# Recognition of a Stress Responsive A/B Barrel Domain by a Helical Minibinder

The target is a stress responsive A/B barrel domain from Bacteroidota. The surface that the binder covers is mostly helical, bordered by strands and loops. It is a mixed surface: threonines and a proline lie near its middle, greasy side chains line one side, and acidic and basic groups are scattered among them. All the structures and binding outcomes described here are computed, not measured. The binder is a 69-residue minibinder that meets this surface with its second and third helices and its C-terminal tail.

Target sequence: MKNASRRNFLITAAALTAGAAASAMPLVTMKANETAKYPVVHHVFFWLKNPSSTEDREKLIAGVKTLSKIETVRALRVGVVASTEKREVVDNSWAVSELIFFSDLEGQATYQTHPIHLEFIKNCSHLWEKVIVYDAVDV

Starting binder sequence: QAREYRRRARRYLREARRSPRLRKLYRQLRRIERRQARAYGPAAAFQSVALAFEIARAHGVDDVSEVLF

The predicted pose of the binder on its target:
């Protein structure tokens, strides 16, 4: 785990005053939080018409993954229900999740009608019975 | 094929314009055309218009926003 970036940081900290060390810490925090630059979150949950179909689930997952090709999609995560502890506040009834980050609201708007997104809907919309969307913006 | 999407988009726009039932969809397609042309150029705009019309028709809706996520 010792790369040149880590070595340079340690050398700099050894040569600097306490104030310089504090300055280096914000830079590390910024690198660790890359999605903070993309404050618009588009989070979608799909319920399959056939929840027991692994084939349909795989087709939907593959379809959602194509959305990463859209220029304004800065980050994409595709998921399934995690094996965390079952609790009343944890909704585990959905089949596939889509989490997208945009730089701004215009990026989300142009995504909605982008040809790649429309192709995904055309090819995959027969797979789902219900969709819920949570759009959020960072504070 | 860019030329094929342009032909389909133009045909669909004429069809939607001429139908009172599709007035809302026509306005949506024109808005889609302008937005996508500005963002990604005319080829993408025609593709989006054609696909949006086909999606609305396949779902039996006159408001394509009902099926976009």
């Amino acid at each position: 785990m010792k790369n040149a970036s880590r070595r340079n940081f340690l050398i700099t900290a050894a040569a600097l005053t306490a104030g310089a060390a504090a300055s280096a810490m914000p830079l590390v925090t910024m690198k660790a939080n890359e999605t903070a630059k993309y404050p618009v979150v588009h989070h979608v949950f799909f319920w399959l018409k056939n929840p027991s179909s692994t084939e349909d689930r795989e087709k939907l997952i593959a379809g959602v993954k194509t959305l990463s090709k859209i220029e304004t999609v800065r980050a994409l995560r595709v998921g399934v229900v995690a094996s965390t502890e079952k609790r009343e506040v944890v909704d585990n009834s959905w089949a596939v999740s889509e989490l997208i980050f945009f730089s701004d609201l215009e990026g989300q708007a142009t995504y909605q009608t982008h040809p790649i997104h429309l192709e995904f809907i055309k090819n995959c919309s027969h797979l789902w019975e219900k969709v819920i969307v949570y759009d959020a913006v960072d504070v | 094929q860019a030329r094929e999407y342009r032909r389909r988009a133009r045909r669909y726009l004429r069809e939607a314009r001429r139908s009172p039932r599709l007035r809302k969809l026509y306005r949506q397609l024109r808005r889609i055309e302008r937005r996508q042309a500005r963002a990604y150029g005319p080829a993408a705009a025609f593709q989006s218009v054609a696909l949006a019309f086909e999606i609305a028709r396949a779902h039996g809706v006159d408001d394509v926003s009902e099926v976009l996520f």

In the starting model, the binder's second helix lies over the target's Ala109, Thr110 and Thr113. Here Ile32 and Arg35 make packing contacts, while Gln36 and Tyr40 combine packing with hydrogen bonds. On the third helix, Ser48 hydrogen-bonds to the backbone of Thr113, Leu51 and Ile55 cover a greasy patch around Leu118, and Glu54 forms a salt bridge with Lys122. The C-terminal Phe69 rests on Trp128, Val131 and Val133. Each candidate below is compared with the parent, the best design so far.

**Candidate 1.** Tyr40Phe, on the second helix, is predicted to improve binding, and it becomes the parent. In the starting model, Tyr40 hydrogen-bonds to the target's Thr110 and packs against Thr110 and His114. Phe40 gives up that hydrogen bond and lies against Glu71 and His114 instead. A likely reason is that the aromatic ring matters more here than the hydroxyl, whose burial can cost as much as its hydrogen bond returns.

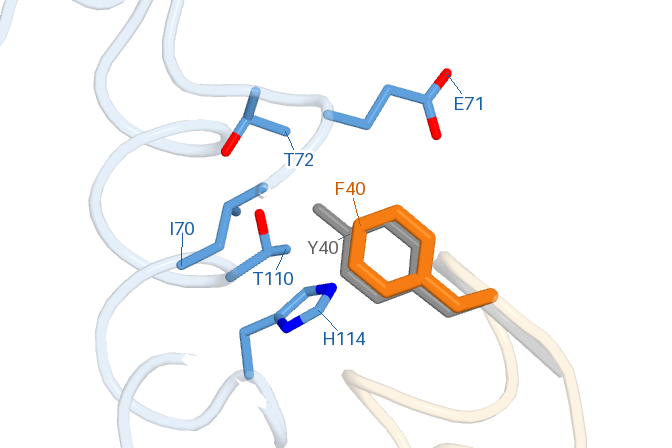
Tyr40Phe beside target residues Ile70, Glu71, Thr72, Thr110 and His114, with the old side chain gray, the new one orange and the target blue. Here and below, any dashes link polar atoms that lie close in one sampled model; some don't hold up in repeat predictions, and the text doesn't count them.

**Candidate 2.** Phe40Met, at the same position, leaves predicted binding about level, so the parent stays. Phe40 touches Glu71 and His114, whereas Met40 keeps only the contact with His114. Methionine is also large and nonpolar, which may be why the loss of the ring goes almost unnoticed.

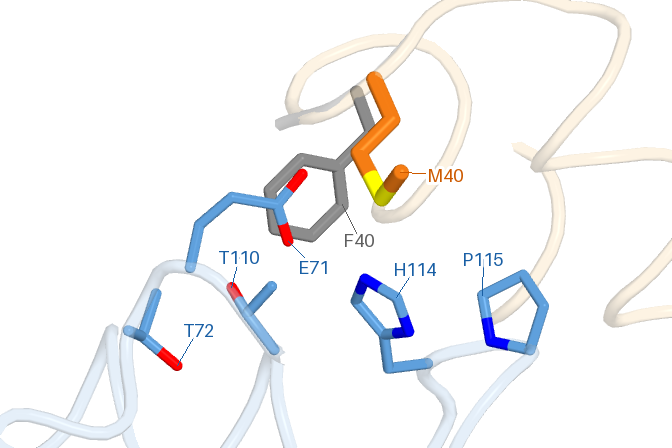
Phe40Met beside target residues Glu71, Thr72, Thr110, His114 and Pro115.

**Candidate 3.** With Ser48Gly, on the third helix, predicted binding is weaker, and the parent is kept. The side chain of Ser48 hydrogen-bonds to the backbone of the target's Thr113. Glycine has no side chain to do this and makes only slight contact with Thr113, Pro115 and Leu118. Gln36 gains a contact with Pro115, but the lost hydrogen bond probably weighs more.

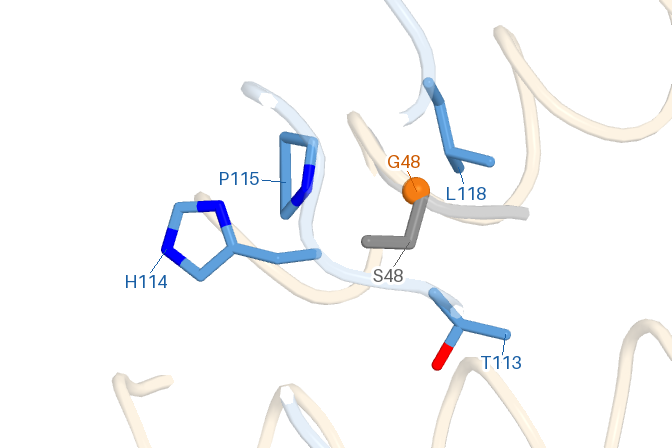
Ser48Gly beside target residues Thr113, His114, Pro115 and Leu118.

**Candidate 4.** Arg38Lys + Ser48Asp + Glu54Phe is computed to be highly unfavorable, and the parent stands. In the parent, Arg38 on the second helix pairs with the target's Glu106, Ser48 holds the Thr113 backbone, and Glu54 on the third helix pairs with Lys122. The model of this candidate is too uncertain for its new contacts to be read. Lysine keeps the positive charge at 38, but phenylalanine cannot form a salt bridge at 54, and aspartate puts a negative charge at 48. Any of these changes could contribute, and the blame cannot be divided among them.

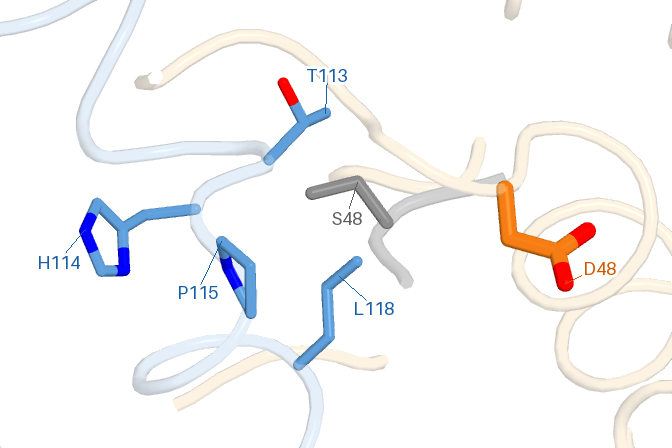
Ser48Asp, laid onto the pose of the earlier design, beside target residues Thr113, His114, Pro115 and Leu118.

**Candidate 5.** Gln36Met, on the second helix, is predicted to be tolerated, with no clear gain, so the parent remains. Gln36 hydrogen-bonds to the Thr110 backbone and to Thr113, and also packs against Thr113. Met36 gives up the hydrogen bonds but touches both Thr113 and His114. Added nonpolar contact may offset the lost polar ones. Elsewhere, Phe69 loses a backbone hydrogen bond to Tyr111.

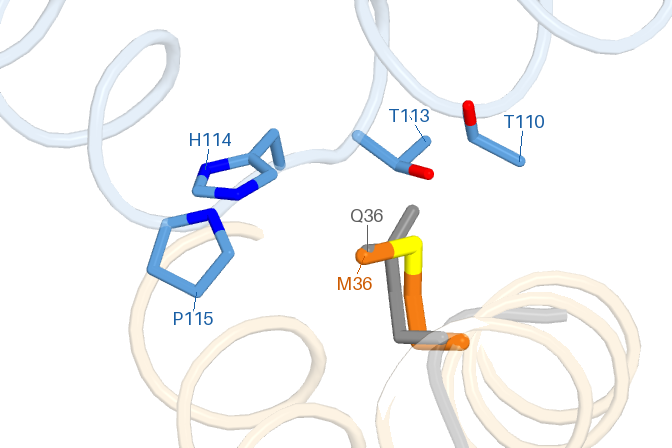
Gln36Met beside target residues Thr110, Thr113, His114 and Pro115.

**Candidate 6.** Arg38Ile + Leu68Phe + Phe69Leu, one substitution on the second helix and two in the C-terminal tail, comes out about even with the parent, which is retained. Ile38 loses the salt bridge with Glu106 and finds no lasting contact. Phe68 reaches Gln112, Thr113 and Leu118, where Leu68 had touched Leu118 and Ile121. Leu69 keeps Trp128 and Val131 and adds Phe46, but loses Val133 and the backbone hydrogen bonds to His42 and Tyr111. The new greasy contacts may balance the losses, though the separate effects are hidden.

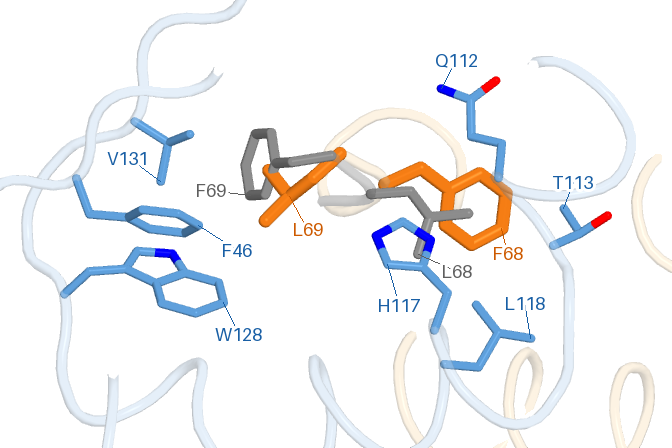
Leu68Phe and Phe69Leu beside target residues Phe46, Gln112, Thr113, His117, Leu118, Trp128 and Val131.

**Candidate 7.** Arg35Tyr + Ser48Ile + Phe69Leu is predicted to be severely damaging, and the parent is unchanged. Arg35, on the second helix, pairs with Glu106 and packs on Ala109 and Thr110; Ser48 again supplies its hydrogen bond to Thr113. The modelled pose is not dependable enough to show what replaces these contacts. Neither tyrosine nor isoleucine can stand in for the charge or the hydroxyl that is lost, which may matter. Phe69Leu also appears in the previous candidate, which holds level, so it is a less likely sole cause.

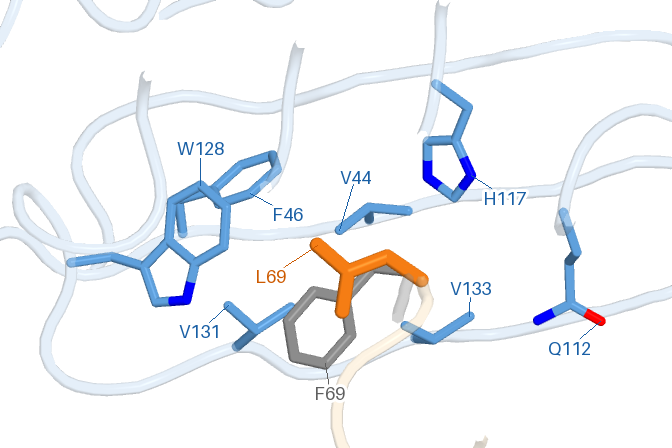
Phe69Leu beside target residues Val44, Phe46, Gln112, His117, Trp128, Val131 and Val133.

**Candidate 8.** Asp62Thr + Val64Ile + Phe69Pro, all in the C-terminal loop region, is predicted to be advantageous, and it becomes the new parent. Residues 62 and 64 have no steady contact with the target before or after. At the tail, Phe69 packs on Trp128, Val131 and Val133, with backbone hydrogen bonds to His42 and Tyr111. Pro69 shifts to Phe46, Ile121 and Trp128, and its backbone hydrogen bonds go to Gln112 and His117. The new tail contacts may account for the gain, but the three substitutions are not tested apart.

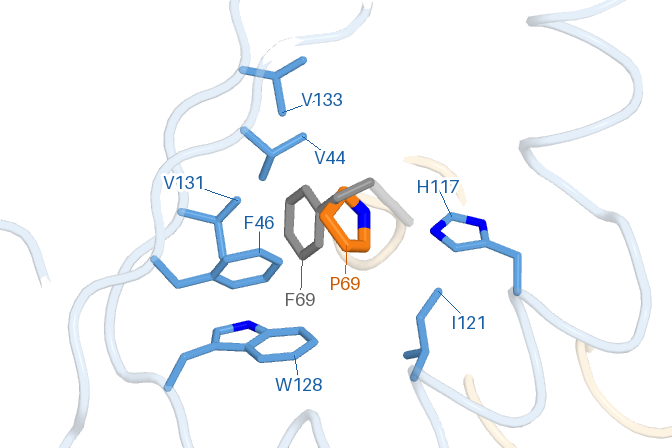
Phe69Pro beside target residues Val44, Phe46, His117, Ile121, Trp128, Val131 and Val133.

**Candidate 9.** For Arg35Leu + Glu54Gln + Ile55Met, predicted binding is far weaker, and the parent holds. Leu35 still packs on Ala109 and Thr110 but cannot pair with Glu106. Gln54 loses the salt bridge with Lys122 and makes no steady contact. Met55 keeps Leu118 and Ile121 but leaves Lys122. The loss of two charge pairs is a plausible cause, although the set does not show which substitution matters most.

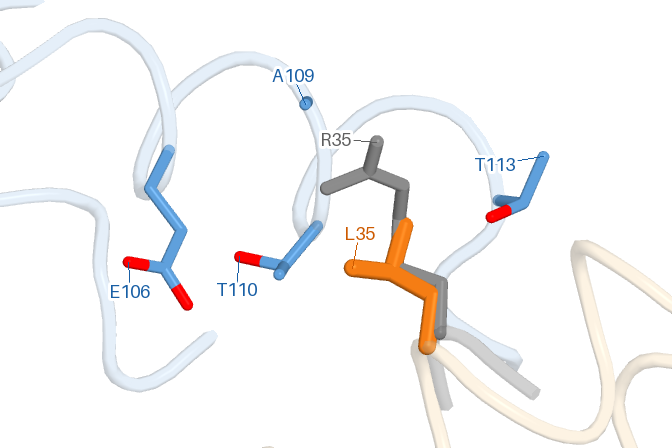
Arg35Leu beside target residues Glu106, Ala109, Thr110 and Thr113.

**Candidate 10.** Tyr5Leu + Phe40Leu + Ala44Gly, with one substitution on each helix, makes little predicted difference, and the parent is not replaced. Tyr5 has only a marginal contact with Glu119, which Leu5 loses. Leu40 exchanges Glu71 for Pro115 and keeps His114, while position 44 grazes Pro115 either way. Leucine preserves the nonpolar character of position 40, which fits the level result.

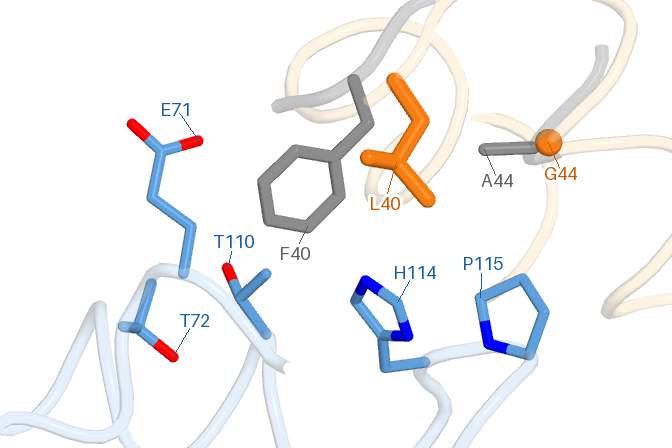
Phe40Leu and Ala44Gly beside target residues Glu71, Thr72, Thr110, His114 and Pro115.

**Candidate 11.** Gln1Asn + Gln36Met + Phe53Tyr is computed to be neutral, and the parent stays in place. Positions 1 and 53 have no steady target contact in either form. In this parent, Gln36 hydrogen-bonds to the backbones of Thr110 and Thr113 and to the Thr113 side chain; Met36 replaces all of this with packing on Thr110, Thr113 and His114. As before, nonpolar contact appears able to substitute for the hydrogen bonds.

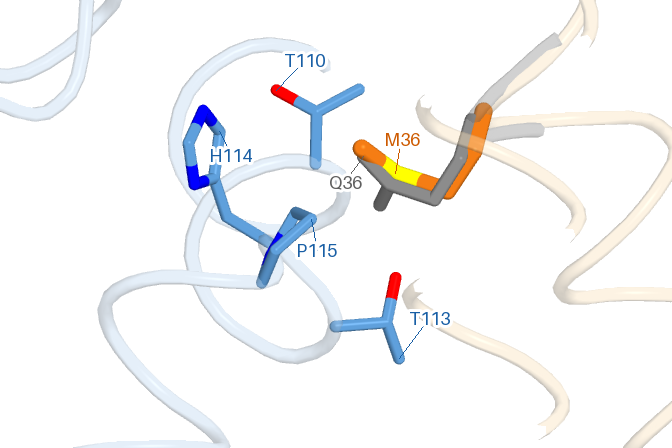
Gln36Met beside target residues Thr110, Thr113, His114 and Pro115.

**Candidate 12.** Gln36Met, now alone in this parent, is again predicted to be tolerated without improving binding, so nothing is carried forward. Its contacts match those in the previous candidate: packing on Thr110, Thr113 and His114 in place of the glutamine's hydrogen bonds. The two kinds of contact seem to be worth about the same here.

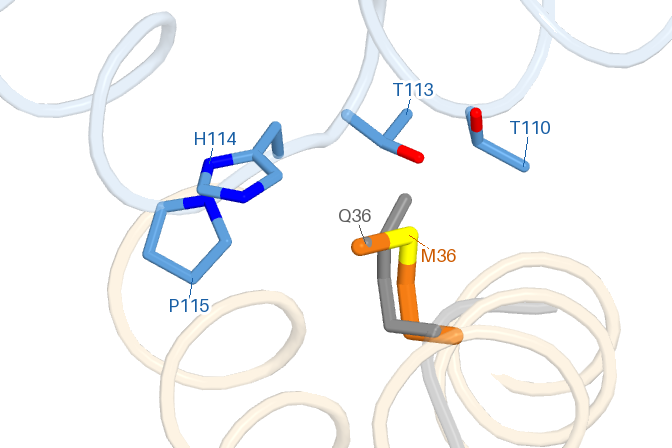
Gln36Met as a single substitution, beside target residues Thr110, Thr113, His114 and Pro115.

**Candidate 13.** Ser48Pro is predicted to impair binding, and the parent is kept. Pro48 packs on Pro115 but, lacking a hydroxyl, cannot replace serine's hydrogen bond to the Thr113 backbone. Leu68 gains contacts with Gln112 and Ile121, yet these do not appear to compensate.

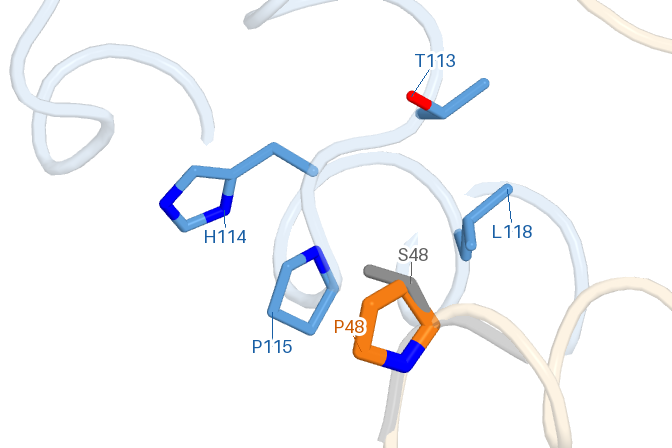
Ser48Pro beside target residues Thr113, His114, Pro115 and Leu118.

**Candidate 14.** Gln36Asp is computed to be unfavorable, leaving the parent as it was. Asp36 retains a hydrogen bond to Thr113 but loses those to the Thr110 and Thr113 backbones, along with the packing on Thr113. Nearby, Arg35 drops its salt bridge with Glu106. Aspartate is shorter than glutamine and charged, so it probably offers neither the reach of glutamine nor the greasy surface of methionine.

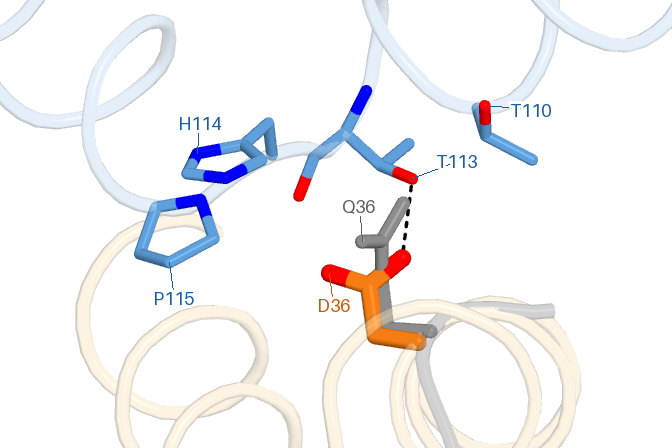
Gln36Asp beside target residues Thr110, Thr113, His114 and Pro115.

**Candidate 15.** Gln47Arg, on the third helix, leaves predicted binding essentially unchanged, and the parent remains. Both side chains pack on Pro115, and Arg47 adds a salt bridge with Glu119. The contacts alone do not explain why this extra pair brings no predicted benefit.

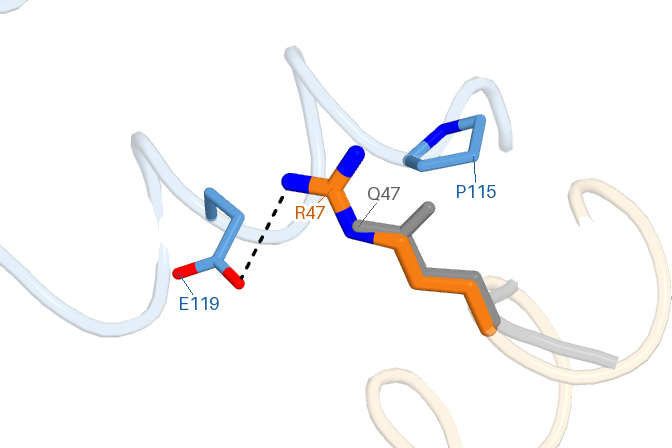
Gln47Arg beside target residues Pro115 and Glu119.

**Candidate 16.** Ile32Lys, on the second helix, is predicted to be strongly damaging, and the parent is retained. Ile32 packs on Thr113, while Lys32 makes no steady contact. Around it, Arg35 loses its salt bridge with Glu106 and its packing on Ala109, and Gln36 loses its packing on Thr113. A charged side chain probably suits this nonpolar contact poorly.

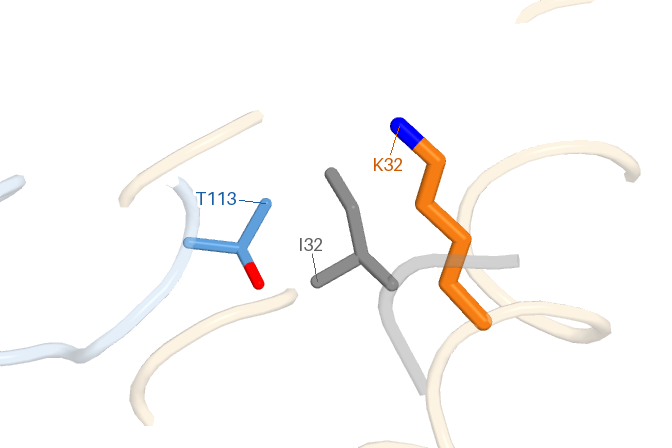
Ile32Lys beside target residue Thr113.

The best design overall is therefore candidate 8, which carries Tyr40Phe, Asp62Thr, Val64Ile and Phe69Pro. Its predicted binding is far stronger than that of the starting design.

Final binder sequence: QAREYRRRARRYLREARRSPRLRKLYRQLRRIERRQARAFGPAAAFQSVALAFEIARAHGVTDISEVLP

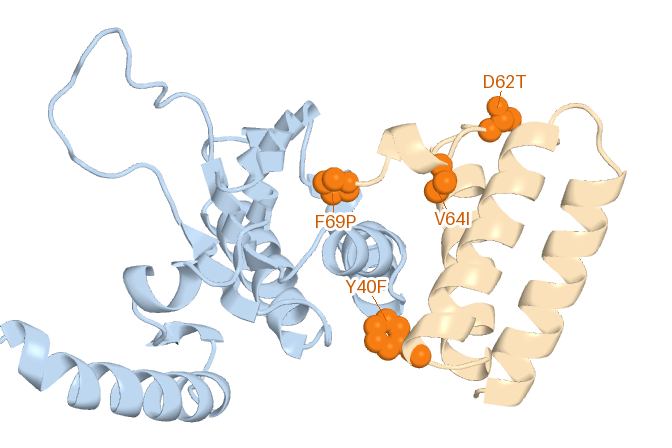
The whole final complex, with the target pale blue, the binder pale orange and the side chains that differ from the start shown as orange spheres.

What this target wants, as far as the predictions go, is a nonpolar second helix with selected polar anchors. Position 32 favors a greasy side chain such as isoleucine over lysine. Position 40 favors phenylalanine over tyrosine; methionine does about as well, and leucine is accepted within a set. Position 36 accepts glutamine or methionine, but not aspartate.

On the third helix, serine at 48 is the clearest requirement. Glycine and proline each weaken predicted binding on their own, and aspartate and isoleucine appear only in sets that fare far worse. Position 47 takes glutamine or arginine equally well.

The charged positions call for more caution. Arg35, facing Glu106, and Glu54, facing Lys122, are replaced only in combinations that fare far worse, so keeping them is prudent rather than proven. Arg38 also faces Glu106, yet isoleucine there is accepted within a set. At the tail, proline at 69 belongs to the favored combination, but its own share is unknown. Leu51 and His59 are never varied, so their importance is untested.

The predictions therefore favor keeping greasy contacts over Thr113 and His114, preserving the serine that holds the Thr113 backbone, and avoiding a charge at position 32 or a negative one at position 36. They also suggest that an added salt bridge, like the one from Arg47 to Glu119, need not strengthen binding.